Edits to a minibinder against a DUF503 domain-containing protein

The site on this DUF503 domain-containing protein from a Candidatus Aminicenantes bacterium posed a problem of matching helices to strands. Its strands carried mostly nonpolar side chains, with a few charged and polar groups among and around them. A helical binder had to cover that surface without crowding it or leaving polar groups buried and unpaired.

Target sequence: MVIGLLLLEVHFPHATSLKDKRAALSGFKERIRRRFNVALAEVANQDKWQLASLAFITVNNERGIVDQTLEKIINEAEASLEGEIVQSKIVHL

Starting binder, 81 residues: MSEDFRRALATIKRRARAWAASTEDTAEVRAYGYVGPLALIDLLERQYPDDPEVRAELARVRRRIRELMRARGLEVTRDDQ

Structure prediction before any mutation:
């Protein structure tokens, strides 16, 4: 069983409140949970308007499926999240 | 419970213990040490709704991680309210 973790750092240059950031993240988080076999949580910057640090964790017997899932999450964030990805990092545990 | 599953839980416990022994506090350290492991336990619970042995083991590992969080001075809040 392979455990993959994606750490995603996102900047929201147009957010002017925590409400703005939460609105941008809410739909994205729900879509990710619905579409992928993945757990997700915020790990830092919960109190910041313009920054989010997100962790996504998935498991599979095949490393290729783990990597594909996490890469699809990055692609979804790039396509639909109203923010800019500052850093993405995939680690296997 | 499969050997692969037991190995994954051992990895989670090892990461949490290493985190608890550290003084570093970055998003990455939190992600590997307790935030990620706790989220993974929640995911695994959803995958095994009718397996009492698996669910009992997941509850034990979650409790252990929360104990390590308290020992390092973190407040443990129920997120499932």
């Amino acid at each position: 069983m392979v455990i993959g973790l994606l750490l995603l750092e996102v900047h929201f240059p147009h957010a002017t409140s925590l409400k703005d950031k939460r609105a941008a993240l809410s739909g994205f988080k729900e879509r990710i949970r619905r579409r992928f076999n993945v757990a997700l949580a915020e790990v830092a910057n919960q109190d910041k308007w313009q920054l989010a640090s997100l962790a996504f964790i998935t498991v599979n017997n095949e490393r290729g499926i783990v990597d594909q899932t996490l890469e699809k999450i990055i692609n979804e964030a790039e396509a639909s999240l109203e923010g800019e990805i500052v850093q993405s990092k995939i680690v296997h545990l | 419970m499969s050997e692969d599953f037991r190995r994954a839980l051992a990895t989670i416990k090892r990461r949490a213990r290493a985190w608890a022994a550290s003084t570093e506090d970055t998003a990455e350290v939190r992600a590997y040490g307790y935030v990620g492991p706790l989220a993974l336990i929640d995911l695994l619970e959803r995958q095994y709704p009718d397996d009492p042995e698996v669910r009992a083991e997941l509850a034990r590992v979650r409790r252990r991680i929360r104990e390590l969080m308290r020992a390092r001075g973190l407040e443990v809040t129920r997120d499932d309210q």

All structures and binding effects described here were computed, not measured. In the starting model, binder helix 1 lay against the target's terminal residues M1 and L93, helix 2 reached target L5, L7, V43, K89 and V91, and helix 3 ran across target I3, N37 to A39, V43, I57 and V59. A script chose the edits, which always refer to binder positions. Each mutant was built from the running best and compared with it.

Mutant 1. V35A with Q47V was predicted to impair binding. In helix 3, binder V35 had packed against target V43, and binder Q47 had donated or accepted a hydrogen bond at target N37. Alanine offers less nonpolar surface and a valine side chain cannot hydrogen-bond, but the mutant had no reliable pose, and the two effects could not be separated.

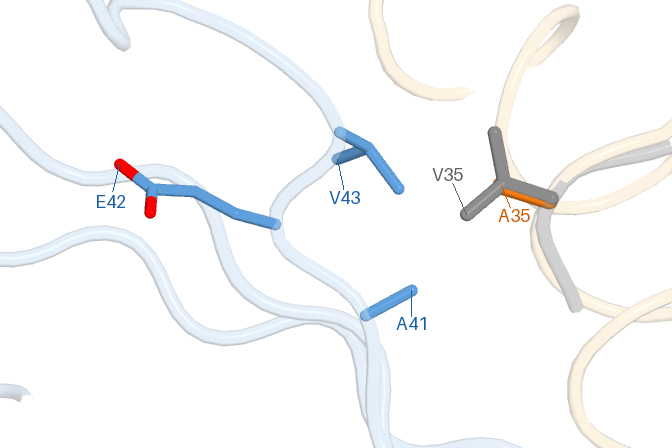
V35A near target A41, E42 and V43, with the old side chain in gray, the new one in orange and target residues in blue. The close-ups each come from a single predicted structure, whose polar contacts are dashed; the discussion ignores those that don't recur across predictions.

Mutant 2. A27P ranked worse. Binder A27, in helix 2, had only grazed target E9, V43, A44 and S53, and the mutant could not be placed with confidence. Proline restricts the backbone and removes an amide hydrogen, which may have mattered in this particular sequence, but such light contacts did not explain the result.

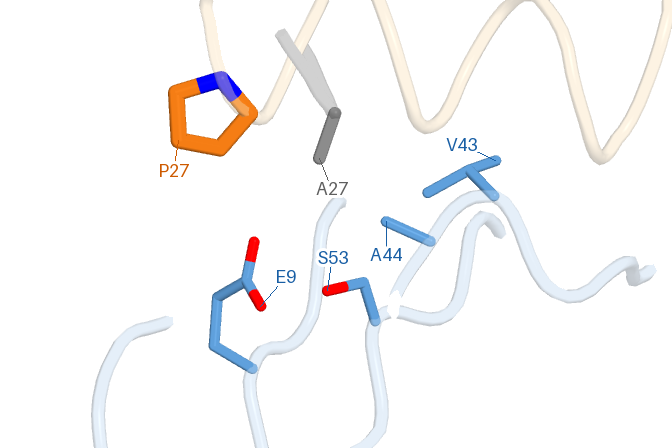
A27P, laid onto the earlier design's pose, with target E9, V43, A44 and S53.

Mutant 3. R15W with A39D was disfavored by the calculation. Binder R15 in helix 1 had brushed target H92 and L93, while binder A39 in helix 3 had sat loosely over target A39, A41 and I57. No dependable pose emerged. A carboxylate facing that nonpolar patch could be costly, as could the bulky tryptophan.

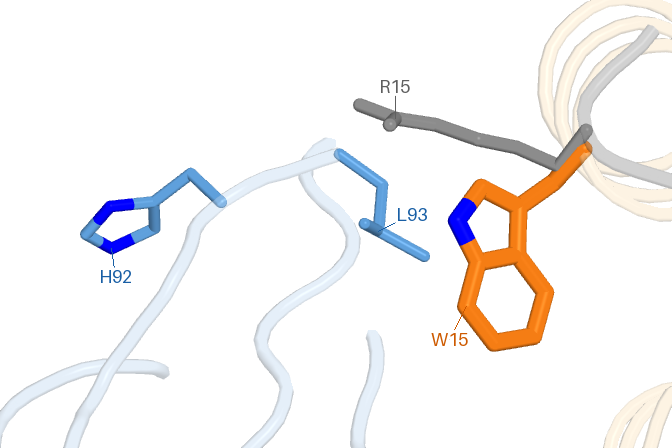
R15W, laid onto the earlier design's pose, beside target H92 and L93.

Mutant 4. F5A with L43P was predicted to be very harmful. Binder F5 in helix 1 had rested on target M1, and binder L43 in helix 3 on target N37, V38 and A39. The mutant's placement was uncertain. Both edits removed nonpolar bulk, and proline may also have distorted helix 3.

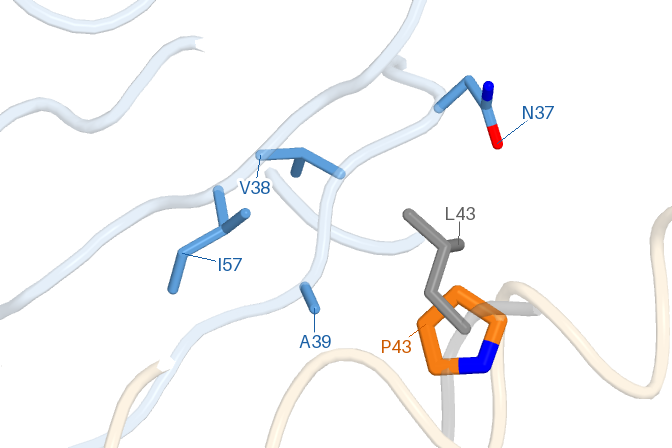
L43P, laid onto the earlier design's pose, with target N37, V38, A39 and I57.

Mutant 5. T77P ranked about level with the running best. This binder loop position made no persistent target contact as either threonine or proline. Binder L43 picked up a contact with target T58, to no evident benefit, and the edit was not kept.

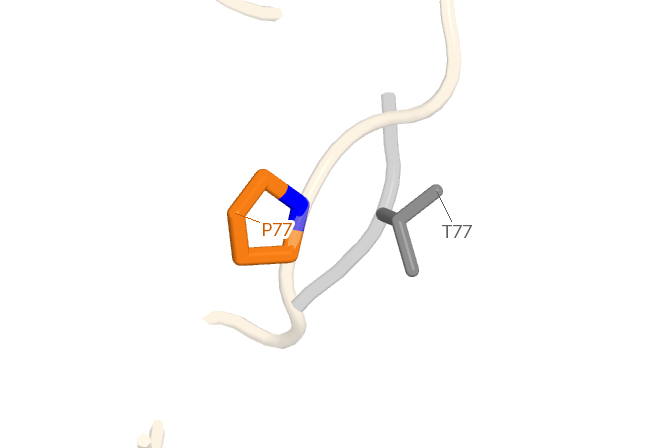
T77P, with no target residue close enough to be drawn.

Mutant 6. R30L with Y32L was predicted to be harmless, though no gain. In helix 2, binder R30 had hydrogen-bonded to the backbone of target V43, which L30 merely skimmed. Binder Y32 had covered target L5 and V91, whereas L32 kept only V91. Elsewhere, the contacts of binder E28 with target L7, binder L40 with target V59 and binder Q47 with target N37 were lost. Binder D4 gained a hydrogen bond to the target M1 backbone, and binder L43 reached target I57 and T58. Gains may have offset losses, and the starting design remained the running best.

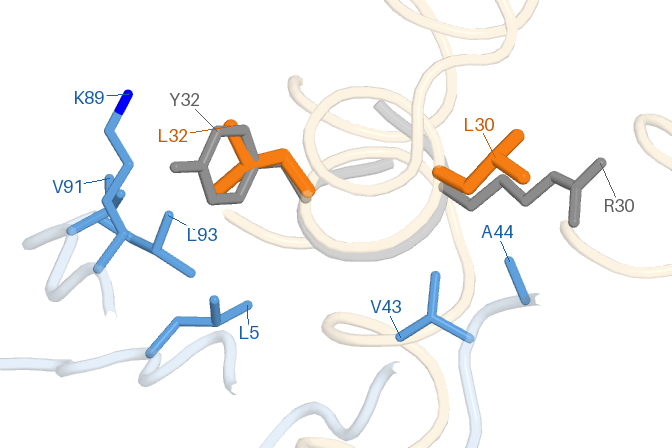
Y32L and R30L with target L5, V43, A44, K89, V91 and L93.

Mutant 7. L40Y ranked far worse. Binder L40 in helix 3 had nestled against target I3, I57 and V59, and with tyrosine no convincing pose was found. This single edit suggested that the aliphatic patch suited leucine's size and shape, with little accommodation for a rigid ring tipped by a hydroxyl.

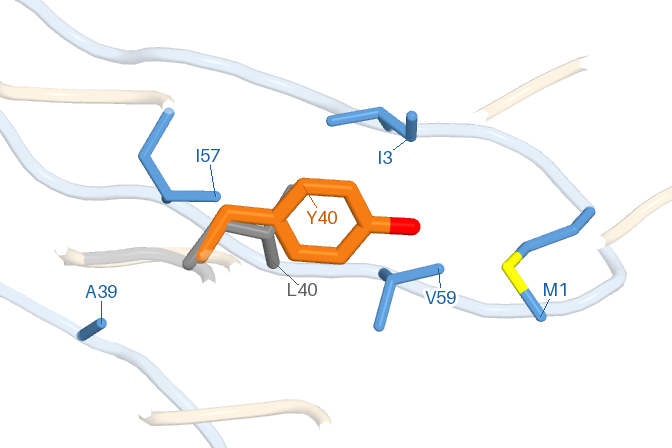
L40Y with target M1, I3, A39, I57 and V59.

Mutant 8. L43I with L44M was strongly disfavored by the calculation. Binder L43 had lain on target N37, V38 and A39, while its helix 3 neighbor L44 had scarcely reached target V59. The complex could not be modelled confidently. Both edits preserved nonpolar character, so shape was the likelier problem. Isoleucine branches closer to the backbone than leucine, though methionine's share of the effect was unknown.

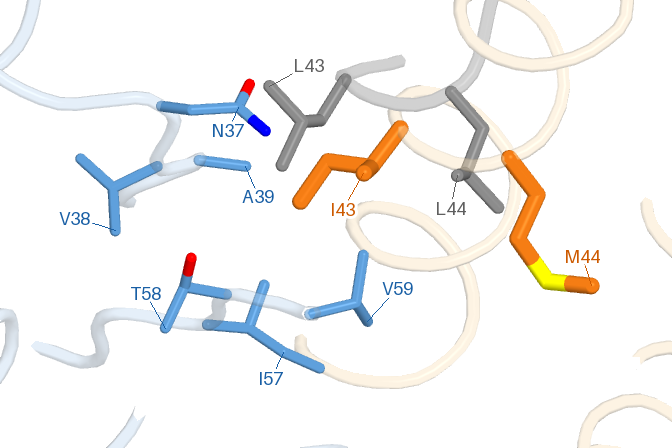
L43I and L44M with target N37, V38, A39, I57, T58 and V59.

Mutant 9. T11Q with A39Y was predicted to impair binding. Binder T11 in helix 1 had packed on target L93, and binder A39 had lightly touched target A39, A41 and I57. The resulting pose was unreliable. Tyrosine may have been too large for the space over the target strands, or the longer, polar glutamine may have suited target L93 poorly.

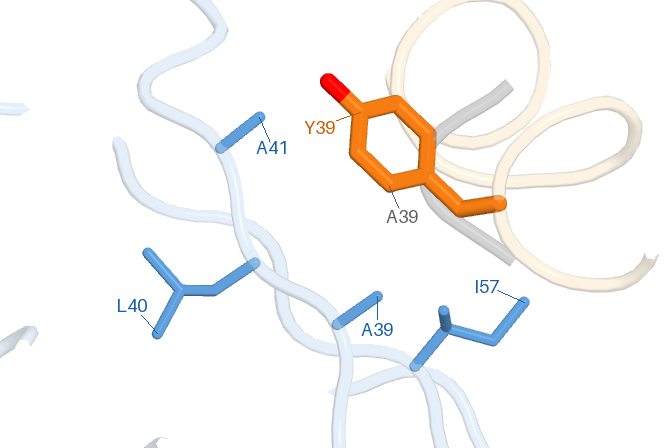
A39Y with target A39, L40, A41 and I57.

Mutant 10. E28L ranked worse. Binder E28 in helix 2 had packed on target L7 and K89 and formed a salt bridge with that lysine. L28 settled on target L5 instead, and the pose shifted. Binder A8, T11 and I12 moved onto target M1, while binder T11 left target L93, binder Y32 left target L5, and binder R30 lost its hydrogen bond to target V43. The charge pair had probably helped hold the binder in register.

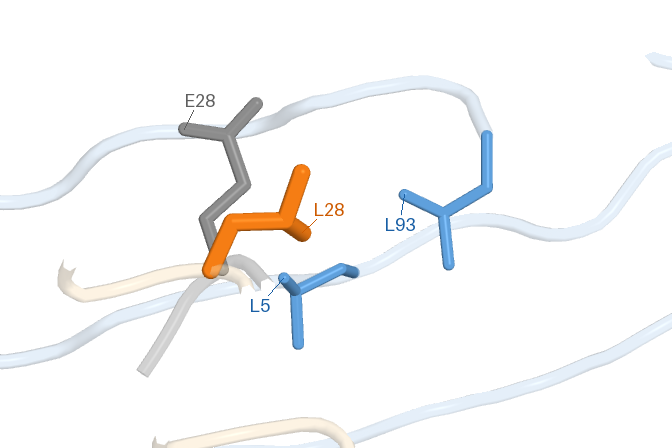
E28L, with the old binder laid onto the new pose, near target L5 and L93.

Mutant 11. V35T with L43S was predicted to impair binding severely. These helix 3 positions had packed on target V43 and on target N37 to A39, respectively, and the mutant yielded no trustworthy pose. Each edit put a hydroxyl where hydrocarbon had met the target, and serine also gave up most of leucine's reach. Either or both could have been responsible.

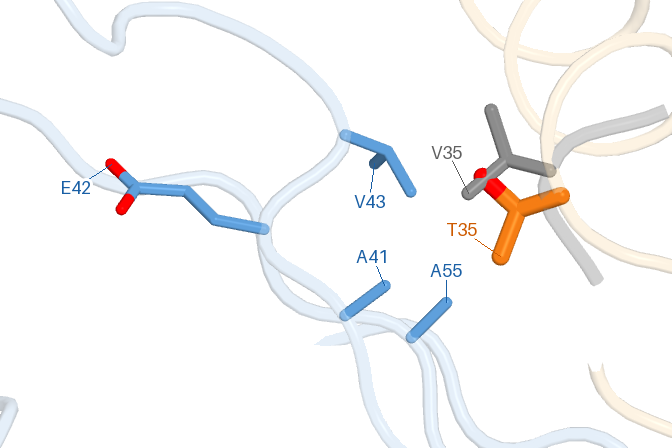
V35T with target A41, E42, V43 and A55.

Mutant 12. F5I with L40K ranked much worse. Binder F5 had contacted target M1, and binder L40 the cluster of target I3, I57 and V59. The mutant's position on the target was left unresolved. Lysine would bring a charge to a patch with nothing to pair with it, a plausible cause given the sensitivity seen in mutant 7, although F5I could have contributed.

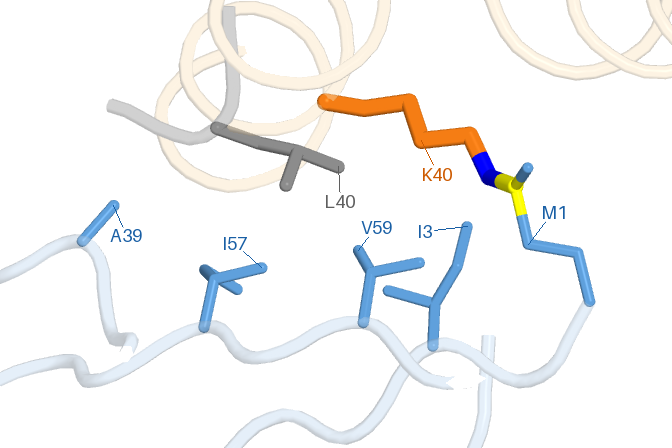
L40K with target M1, I3, A39, I57 and V59.

Mutant 13. Q47M with R66D was predicted to improve binding. Binder position 47 traded its hydrogen bond with target N37 for methionine packing on target V59. Position 66, in helix 4, had no lasting target contact before or after. Binder D4 gained a hydrogen bond to the target M1 backbone, binder L43 reached target I57, and binder A31 moved from target L5 to V43. Binder E28 lost target L7, and binder L40 lost target V59. Flexible, nonpolar methionine offered the more direct explanation, but an indirect effect of the charge reversal could not be excluded. Both edits entered the running best.

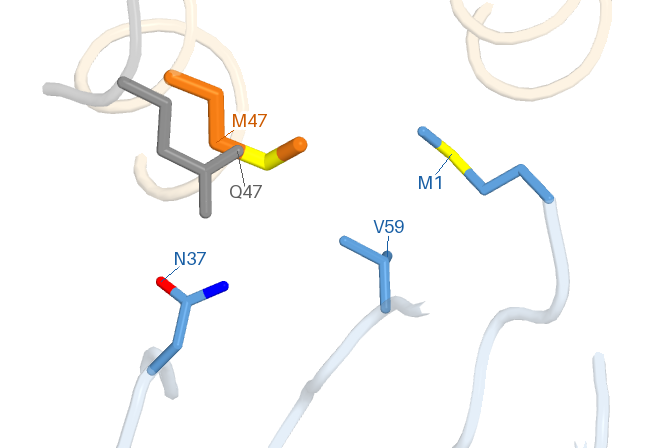
Q47M with target M1, N37 and V59.

Mutant 14. A39L was strongly favored by the calculation. In the running best, binder A39 had packed on target A39 and I57. Leucine kept those contacts and extended to target L40, A41 and A55. Binder E28 regained target L7, binder L43 shifted from target N37 to A39, and binder M47 added target M1, while binder A31 released target V43. The small target alanines apparently left a hollow that leucine filled without the charge of aspartate or the ring of tyrosine. This mutant became the running best.

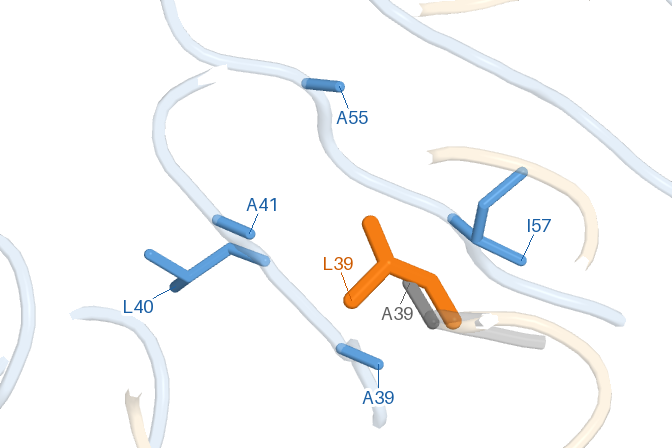
A39L with target A39, L40, A41, A55 and I57.

Mutant 15. R15W, this time alone, ranked far worse. Binder R15 had made only glancing contact with target H92 and L93, whereas tryptophan packed on target I57 and L93. Meanwhile binder E28 lost target L7, binder R30 lost its hydrogen bond to target V43, and binder L43 slid from target A39 back to N37. The large ring seemed to gain its contacts at the expense of the fit elsewhere. It may also have contributed to the outcome of mutant 3.

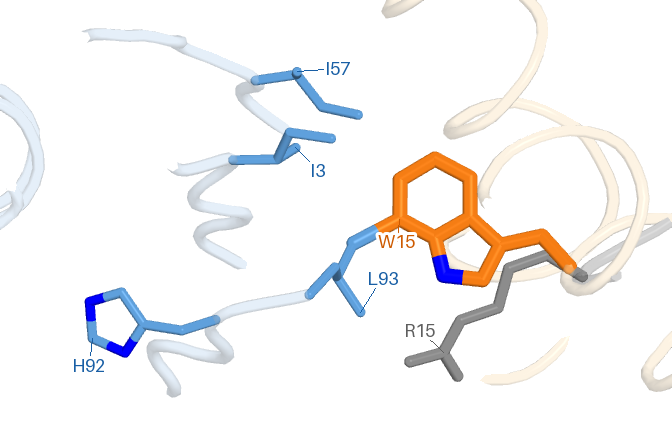
R15W with target I3, I57, H92 and L93.

Mutant 16. Y34F with E75P left the ranking essentially unchanged. Both positions lay in binder loops, and neither engaged the target consistently before or after. The lost hydroxyl and the lost charge therefore had no regular partner across the interface. Neither edit was kept.

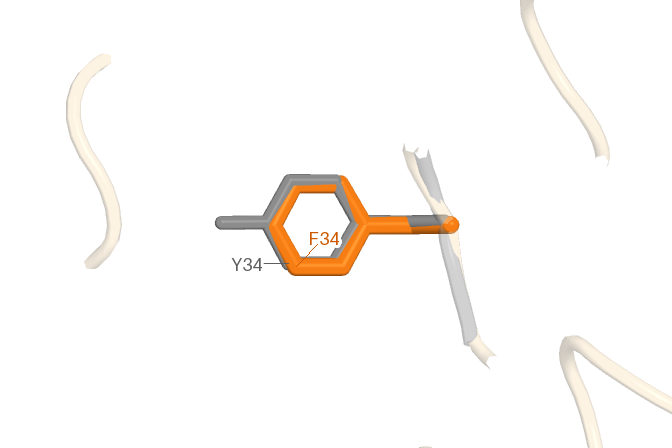
Y34F, with no target residue near enough to be drawn.

Mutant 17. A27P with T77P was predicted to be harmless but no more than that, and was not carried forward. Binder P27 grazed target L7, E9, V43, A44 and S53, just as alanine had, and position 77 still made no stable contact. A27P alone had ranked worse in mutant 2, so its effect depended on the surrounding sequence. The remodelled helix 3 interface may have made the pose more tolerant, though a role for T77P was not ruled out.

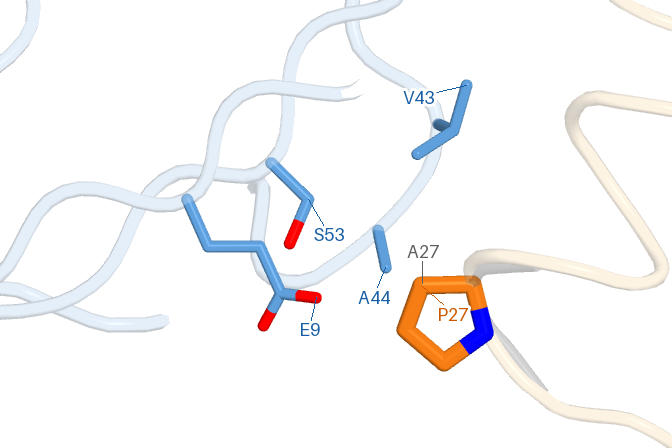
A27P with target E9, V43, A44 and S53.

The overall best was mutant 14, carrying A39L, Q47M and R66D. It ranked far better than the starting design, and its interface was predicted with confidence.

Final binder: MSEDFRRALATIKRRARAWAASTEDTAEVRAYGYVGPLLLIDLLERMYPDDPEVRAELARVRRRIDELMRARGLEVTRDDQ

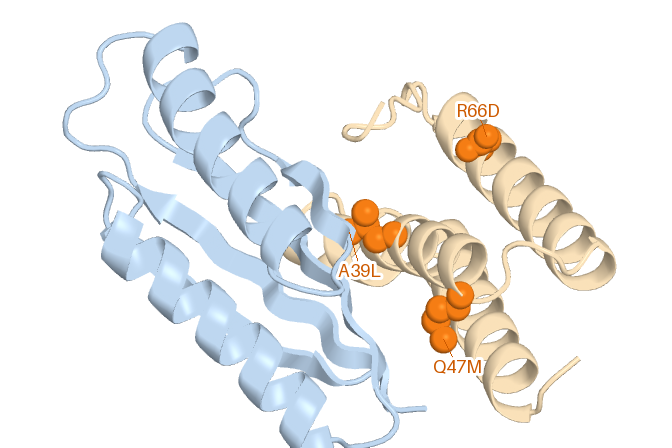
The whole final complex, with the target in pale blue, the binder in pale orange and the side chains that differ from the start as orange spheres.

The predictions favored a nonpolar, unstrained helix 3 face laid across the target strands. Its center was leucine at binder 39, over target A39, L40, A41, A55 and I57, and leucine at binder 40, against target I3 and I57. Single edits supported both choices. Binder L43 covered target V38, A39 and I57 to V59, flanked by binder V35 on target V43 and binder M47 on target M1 and V59. The evidence for these side chains came only from paired edits.

Around that core, the calculations favored glutamate at binder 28, paired with target K89. Binder D4, R30 and R46 added hydrogen bonds to the backbone of target M1, V43 and V38, respectively, and binder T11 and Y32 covered nonpolar target residues near the chain ends. R30 and Y32 could, however, be exchanged together for leucine at little predicted cost.

The changes to avoid, by these predictions, were tyrosine at binder 40, tryptophan at 15 and leucine in place of the acid at 28. Less certainly, the calculations argued against charge at 39 or 40, tyrosine at 39, a smaller or polar residue at 35, and proline, serine or isoleucine at 43. Loop edits away from the target made little difference. The favored side chains filled existing space with flexible hydrocarbon while leaving the neighboring contacts largely in place.